User: An exposed phenylalanine, flanked by an arginine and a lysine, marks this site on an Rrf2 family transcriptional regulator from Planctomycetota.

The target is: MNMKLTRASSYAIHAVAFMAQQKSNEKPMASHNIAAARTIPERFLLKVLKPLVSARVLHSVKGPNGGYRLAKAADKITLLEIVEAVDGPIRGVAPFEEEGNGPLNHKLEAICKKGAEAMRAQLEKVTVAELAAKK

The starting minibinder is: SEEEAALLKQPEQRVAFREMLSLARNGGSKEEVDGAFDRSYDAARTAREREIAWDAYYRYLMQ

Folding the sequences together gives this model.
């Protein structure tokens, strides 16, 4: 099983950590400012910010002075919720598209489920505040 | 590439993905390429399918 972060999850984490490093969350940050600060193509950034709003990691603010801001304190935002907002739930699946998921495939899925649970536990331990900390 | 398109399970994603590649190669406007990317990306159901669309579009942006 490949345990690497997707590019989308990596960009989402970098964006949210950058936002958490700012002195105040009172003013929304425009997507182009976030994109420029982290060297993320803005169209990609917009694709990852949307699910972060849906998952209530971010709030979007409409209007000419709009943008995005953290929906809750950075120490309450976990890496797990960012990753799962962007990529969907981390699931232990053994991809077998044939009909009849026999006993072997059930065993393989149980093994993959244990691996997914371990990865979810590691991501849940880490907060954005920890990532945004300068030291 | 056609190898990447073969990995896309969603028919509507494959159509938009091929459209994006064709527009990029045949001098389509940036707006047309962006639109095809959006359609391919939004049709994806898995993170892998999104990454395939993303990687192809990224290569277009970096050429």
């Amino acid at each position: 099983m490949n345990m690497k972060l997707t590019r989308a999850s990596s960009y989402a984490i970098h964006a949210v950590a950058f936002m958490a490093q700012q002195k105040s969350n009172e003013k929304p940050m425009a997507s182009h400012n976030i994109a420029a600060a982290r060297t993320i193509p803005e169209r990609f950034l917009l694709k990852v910010l949307k699910p972060l709003v849906s998952a209530r990691v971010l709030h979007s603010v409409k209007g000419p002075n709009g943008g995005y801001r953290l929906a809750k304190a950075a120490d309450k935002i976990t890496l797990l919720e960012i990753v799962e907002a962007v990529d969907g739930p981390i699931r232990g699946v053994a991809p077998f598209e044939e009909e009849g998921n026999g006993p072997l495939n059930h065993k393989l899925e149980a093994i993959c489920k244990k691996g997914a649970e371990a990865m979810r536990a590691q991501l849940e331990k880490v907060t954005v505040a920890e990532l945004a900390a300068k030291k | 590439s056609e190898e990447e398109a073969a990995l896309l399970k969603q028919p509507e994603q494959r159509v938009a993905f091929r459209e994006m590649l064709s527009l990029a190669r045949n001098g389509g406007s940036k707006e047309e390429v962006d639109g095809a990317f959006d359609r391919s990306y939004d049709a994806a159901r898995t993170a892998r399918e999104r990454e395939i669309a993303w990687d192809a579009y990224y290569r277009y942006l970096m050429q």

How do they meet?

Reply: Every structure and outcome here is a prediction, with no binder made or assayed. Binder helix 3 faces that trio, the target's Phe44, Arg43 and Lys47. Helix 4 also covers Phe44 and extends to target Thr6, Arg7, Tyr11 and Asp87.

User: What does a first step of F37Q with R50H do to the binder?

Reply: Predicted binding is reduced. Binder Phe37 lies against target Arg43, Phe44 and Lys47, while binder Arg50 grazes target Val86 and Asp87. The variant has no reliable placement. Losing the ring may be the cost, but the two substitutions are not separated.

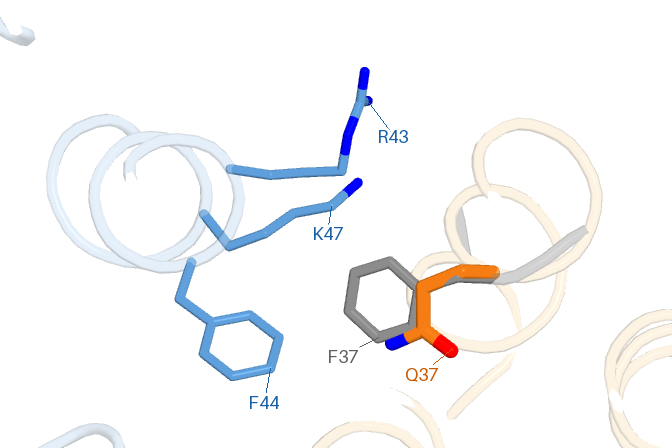
F37Q overlaid on the earlier pose by target Arg43, Phe44 and Lys47, with the old side chain gray, the new orange and the target's residues blue. The close-ups each come from a single predicted structure, whose polar contacts are dashed; the text counts only contacts that most of the models share.

User: And W54Y?

Reply: The modelled interface improves. On binder helix 4, Trp54 rests against target Arg7, Ala8, Tyr11 and Phe44. Tyrosine keeps the Arg7 and Phe44 contacts and hydrogen-bonds to Tyr11, so a smaller ring with a hydroxyl seems to suit this partly polar patch. This becomes the running best.

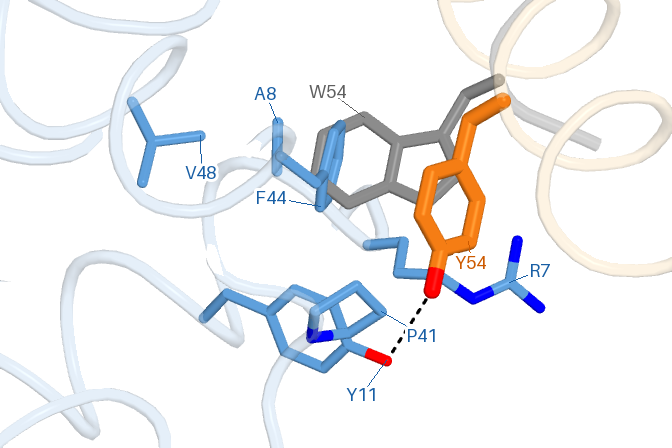
W54Y among target Arg7, Ala8, Tyr11 and Phe44.

User: What about M62Q?

Reply: Predicted binding is essentially unchanged. Near the end of binder helix 4, neither side chain keeps contact with the target. Methionine stays.

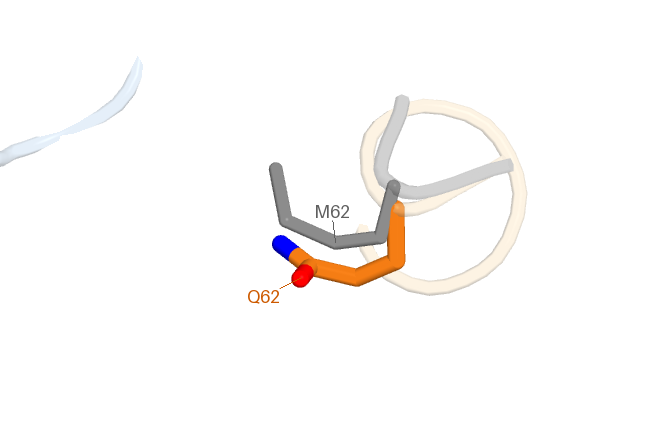
M62Q, with no target residue near enough to show.

User: R18E together with R50K?

Reply: The design is about as likely to bind, by the model. Binder position 18, on helix 2, makes no lasting contact with either charge. Binder Lys50 brushes target Val86 but not Asp87, and binder Glu51 loses its salt bridge to target Arg7. Neither substitution is kept.

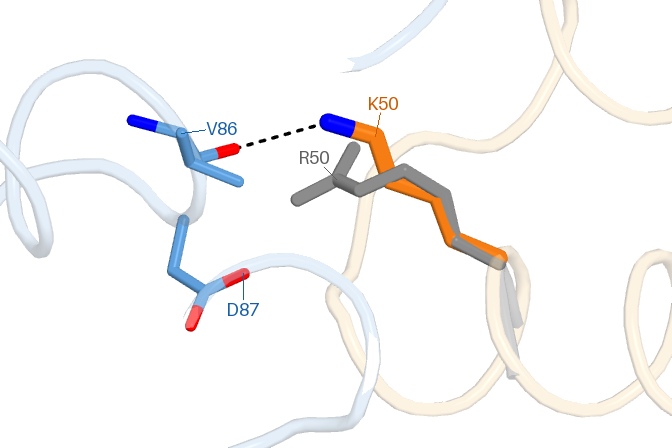
R50K beside target Val86 and Asp87.

User: How does A47H fare?

Reply: The modelled interface holds about level. Binder Ala47 skims target Thr6 and Asp87, whereas histidine settles against Thr6. Binder Tyr54 gains contact with target Pro41, but binder Glu51 gives up its Thr6 contact and Arg7 salt bridge. The gains and losses may cancel, and alanine stays.

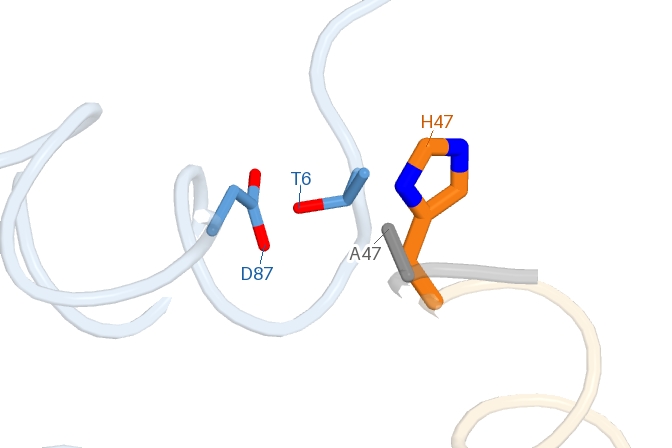
A47H near target Thr6 and Asp87.

User: Suppose D34Q is paired with Y41Q?

Reply: Predicted binding is greatly reduced. In the running best, binder Asp34 forms a salt bridge with target Arg43, and binder Tyr41 leans on target Phe44 and Lys47. Glutamines supply neither the charge nor the ring. Either loss could matter, and the variant's position is uncertain.

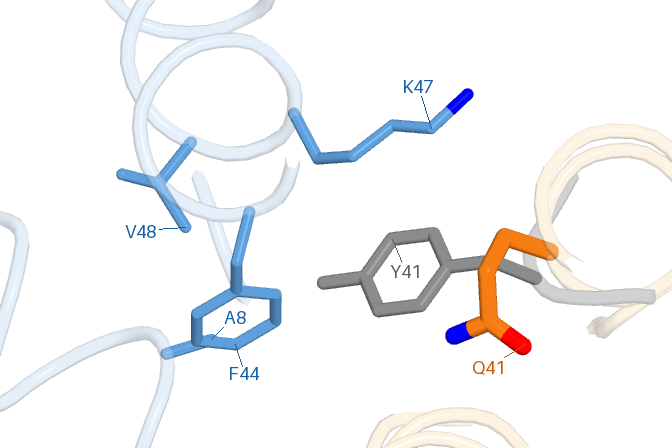
Y41Q superimposed on the earlier pose, near target Phe44, Lys47 and Val48.

User: What happens with F37V?

Reply: The binder is less likely to bind, by the model. Its Phe37 presses on target Arg43 and Lys47, whose long hydrocarbon stems offer a nonpolar surface. Valine is probably too short to cover them and is also a poorer helix former, though no dependable arrangement emerges to confirm this.

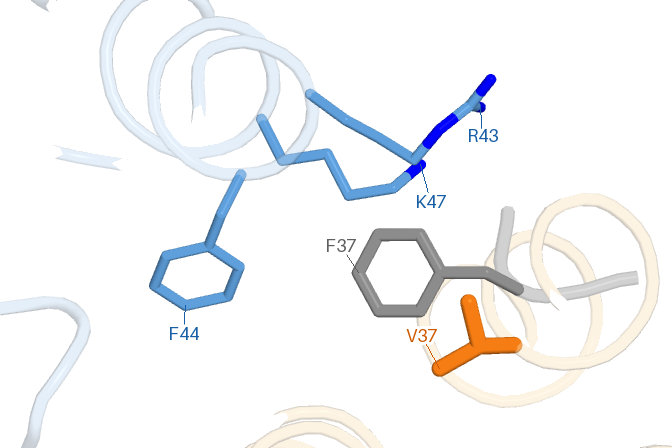
F37V facing target Arg43, Phe44 and Lys47.

User: And F37V combined with D38Y?

Reply: The modelled interface deteriorates sharply. Binder Asp38 pairs with the charges of both target Arg43 and Lys47, which neutral tyrosine cannot do. The new contacts are unresolved, but the drop exceeds that of F37V alone, suggesting that replacing the acid adds harm.

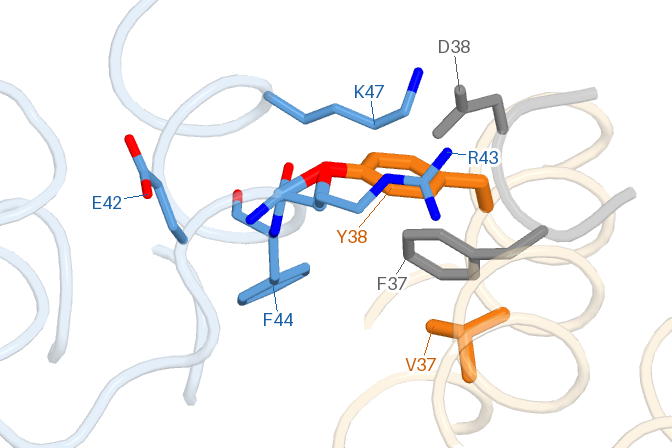
D38Y and F37V opposite target Arg43, Phe44 and Lys47.

User: What comes of F37M with Y54D?

Reply: This step reduces predicted binding. Binder Met37 touches target Lys47 but not Arg43. Binder Asp54 still meets target Phe44 and forms a salt bridge with Lys47, but lacks tyrosine's contacts with Arg7 and Tyr11. The binder shifts: its Arg50 hydrogen-bonds to the backbone of target Asp87, its Asp38 loses the bridge to Arg43, and its Lys30 comes close to that same positive residue. Lost rings and charge repulsion may both contribute.

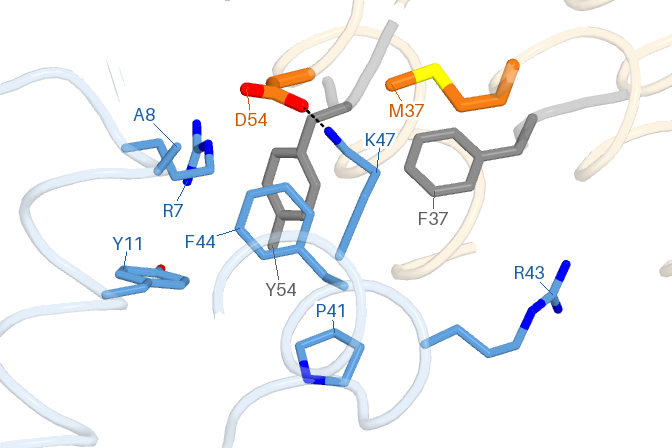
Y54D and F37M with target Arg7, Tyr11, Arg43, Phe44 and Lys47.

User: Y41M plus E51N?

Reply: By the model, this design is much less likely to bind. Binder Glu51 sits against target Thr6 and Arg7, engaging both the backbone and the charge of Arg7. Asparagine is shorter and neutral, while methionine removes the binder's Tyr41 ring from target Phe44 and Lys47. The variant docks uncertainly, and the blame cannot be divided.

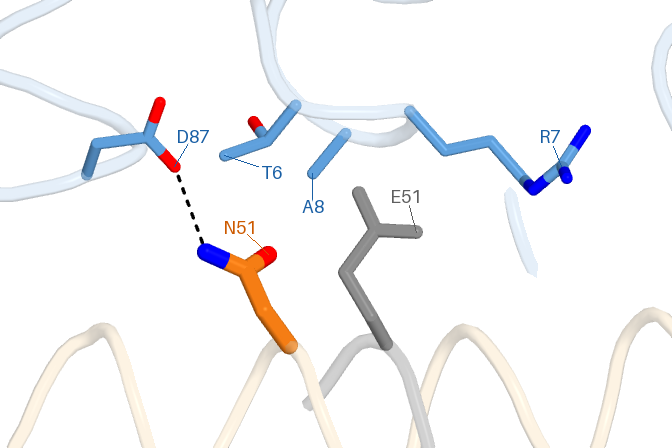
E51N beside target Thr6, Arg7 and Ala8.

User: How about E51Y alone?

Reply: Predicted binding falls. Tyrosine's contacts cannot be established, but it cannot reproduce the binder glutamate's salt bridge to target Arg7, and its bulk may fit poorly beside that backbone.

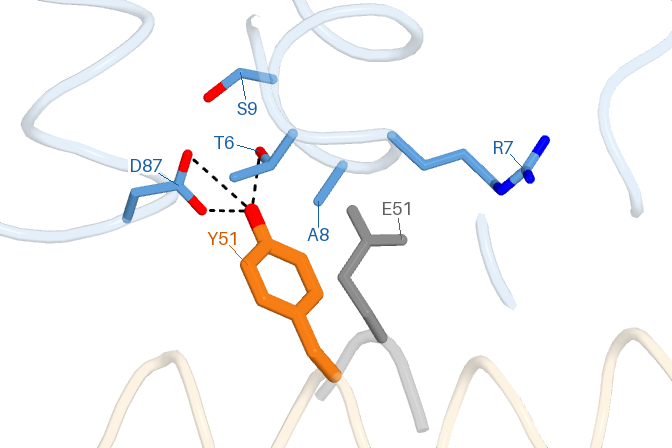
E51Y near target Thr6, Arg7 and Ser9.

User: What if E51M accompanies Y54Q?

Reply: The modelled interface deteriorates. Methionine lacks the carboxylate that engages target Arg7, and glutamine lacks the ring that covers target Phe44. Both are plausible causes, with no trustworthy structure to decide between them.

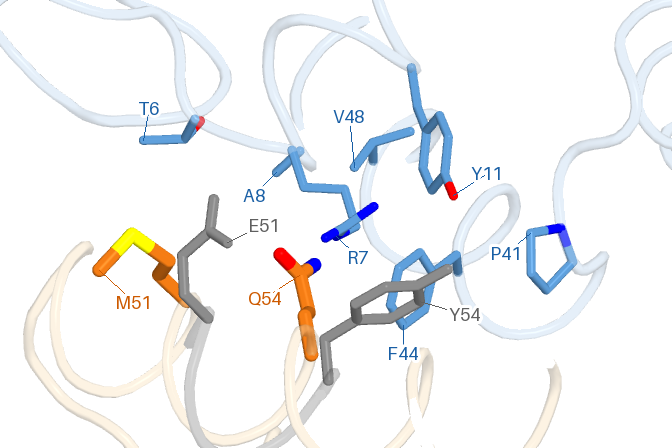
Y54Q and E51M amid target Thr6, Arg7, Tyr11 and Phe44.

User: And D34H with E51P?

Reply: Binding becomes less likely, by the model. The binder loses the acids that pair with target Arg43 and Arg7, and proline may also distort helix 4. Where the variant sits is unclear.

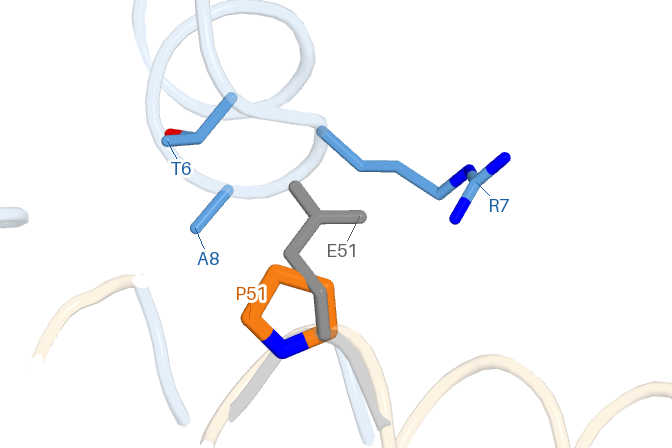
E51P laid over the earlier pose by target Thr6, Arg7 and Ala8.

User: What does D34R do?

Reply: Predicted binding drops steeply. The binder's Asp34 salt bridge gives way to a positive side chain where target Arg43 would lie. Repulsion is a reasonable inference, although the model finds no settled complex.

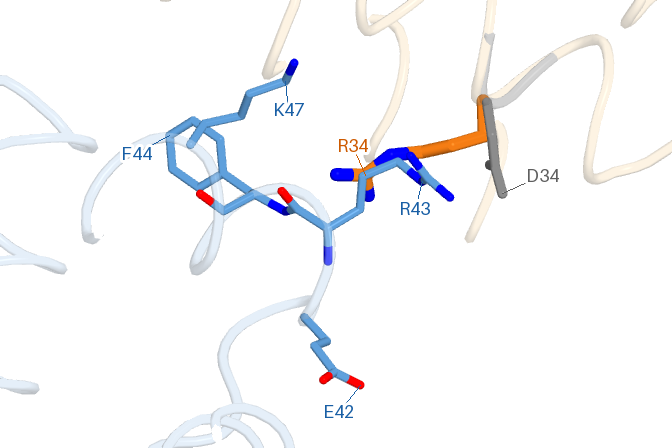
D34R placed on the earlier pose near target Arg43, Phe44 and Lys47.

User: D34L alongside D38N?

Reply: The modelled interface deteriorates severely. Both binder acids facing target Arg43 and Lys47 become neutral, and no convincing fit remains. Since the side chains change little in size, charge is probably what is missed.

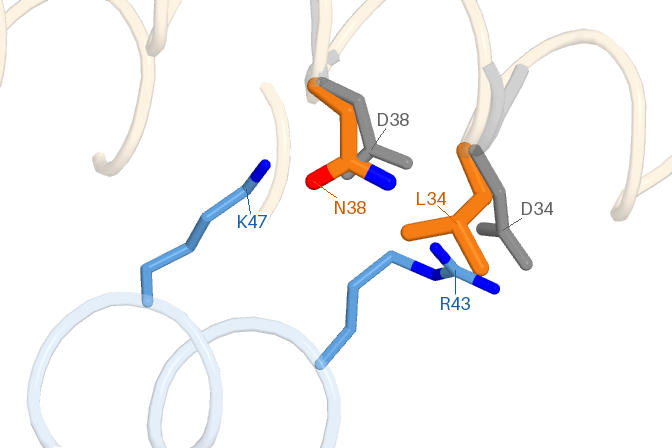
D38N and D34L overlaid on the earlier pose at target Arg43 and Lys47.

User: How does K30E with R50K turn out?

Reply: Predicted binding is greatly improved, and both substitutions join the running best. Binder Lys30, on helix 3, has no stable contact, but Glu30 lies against target Arg43, adding a salt bridge and a backbone hydrogen bond. Binder Lys50 rests on target Asp87 and Gly88, where arginine only grazes Val86 and Asp87.

The binder also shifts. Its Asp34 and Phe37 stop pressing on target Arg43, and its Asp38 loses that salt bridge. In exchange, Asp34 meets target Lys47, binder Tyr41 hydrogen-bonds to the backbone of target Val86, and binder Tyr54 reaches target Ala8. R50K makes little difference when paired with R18E, which hints at a role for Glu30, but no step isolates it.

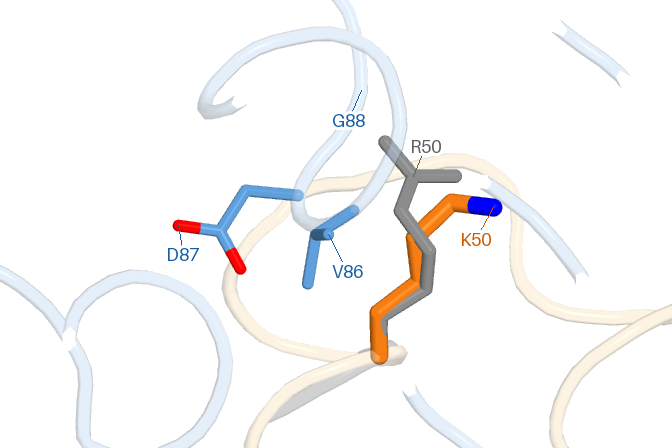
R50K by target Val86, Asp87 and Gly88, with the old binder laid onto the new pose.

User: Which design is best overall?

Reply: The one carrying K30E, R50K and W54Y, with a confidently modelled interface and predicted binding far above the start.

Its sequence is: SEEEAALLKQPEQRVAFREMLSLARNGGSEEEVDGAFDRSYDAARTAREKEIAYDAYYRYLMQ

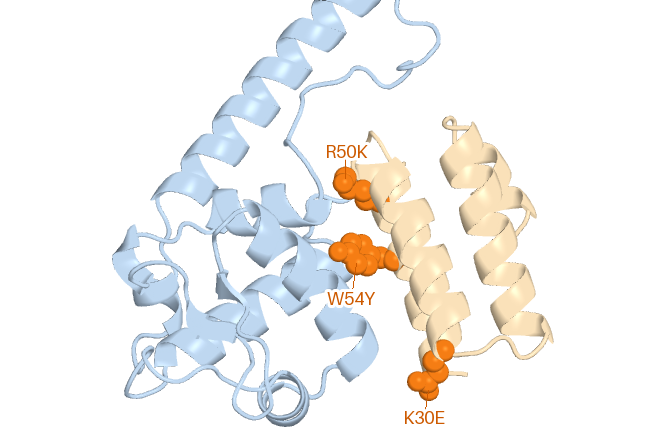
The final complex, with the target pale blue, the binder pale orange and the substituted side chains as orange spheres.

User: What does this target want from a binder?

Reply: The predictions favor an acidic face on binder helix 3, with Glu30 and Asp34 pairing with target Arg43, and Asp38 with target Lys47. They also favor aromatic cover: binder Phe37 lies on Lys47, and tyrosine is preferred to tryptophan at binder position 54, joining Tyr57, Tyr58 and Leu61 around target Phe44. At the edges, binder Glu51 meets target Thr6, while binder Tyr41 and Lys50 reach the target stretch from Val86 to Gly88.

They disfavor a positive charge at binder position 34, neutralizing 34 and 38 together, shrinking Phe37 to valine and exchanging Glu51 for tyrosine. Nonaromatic replacements for binder Tyr41 or Tyr54 also look unfavorable, though that evidence comes only from paired substitutions.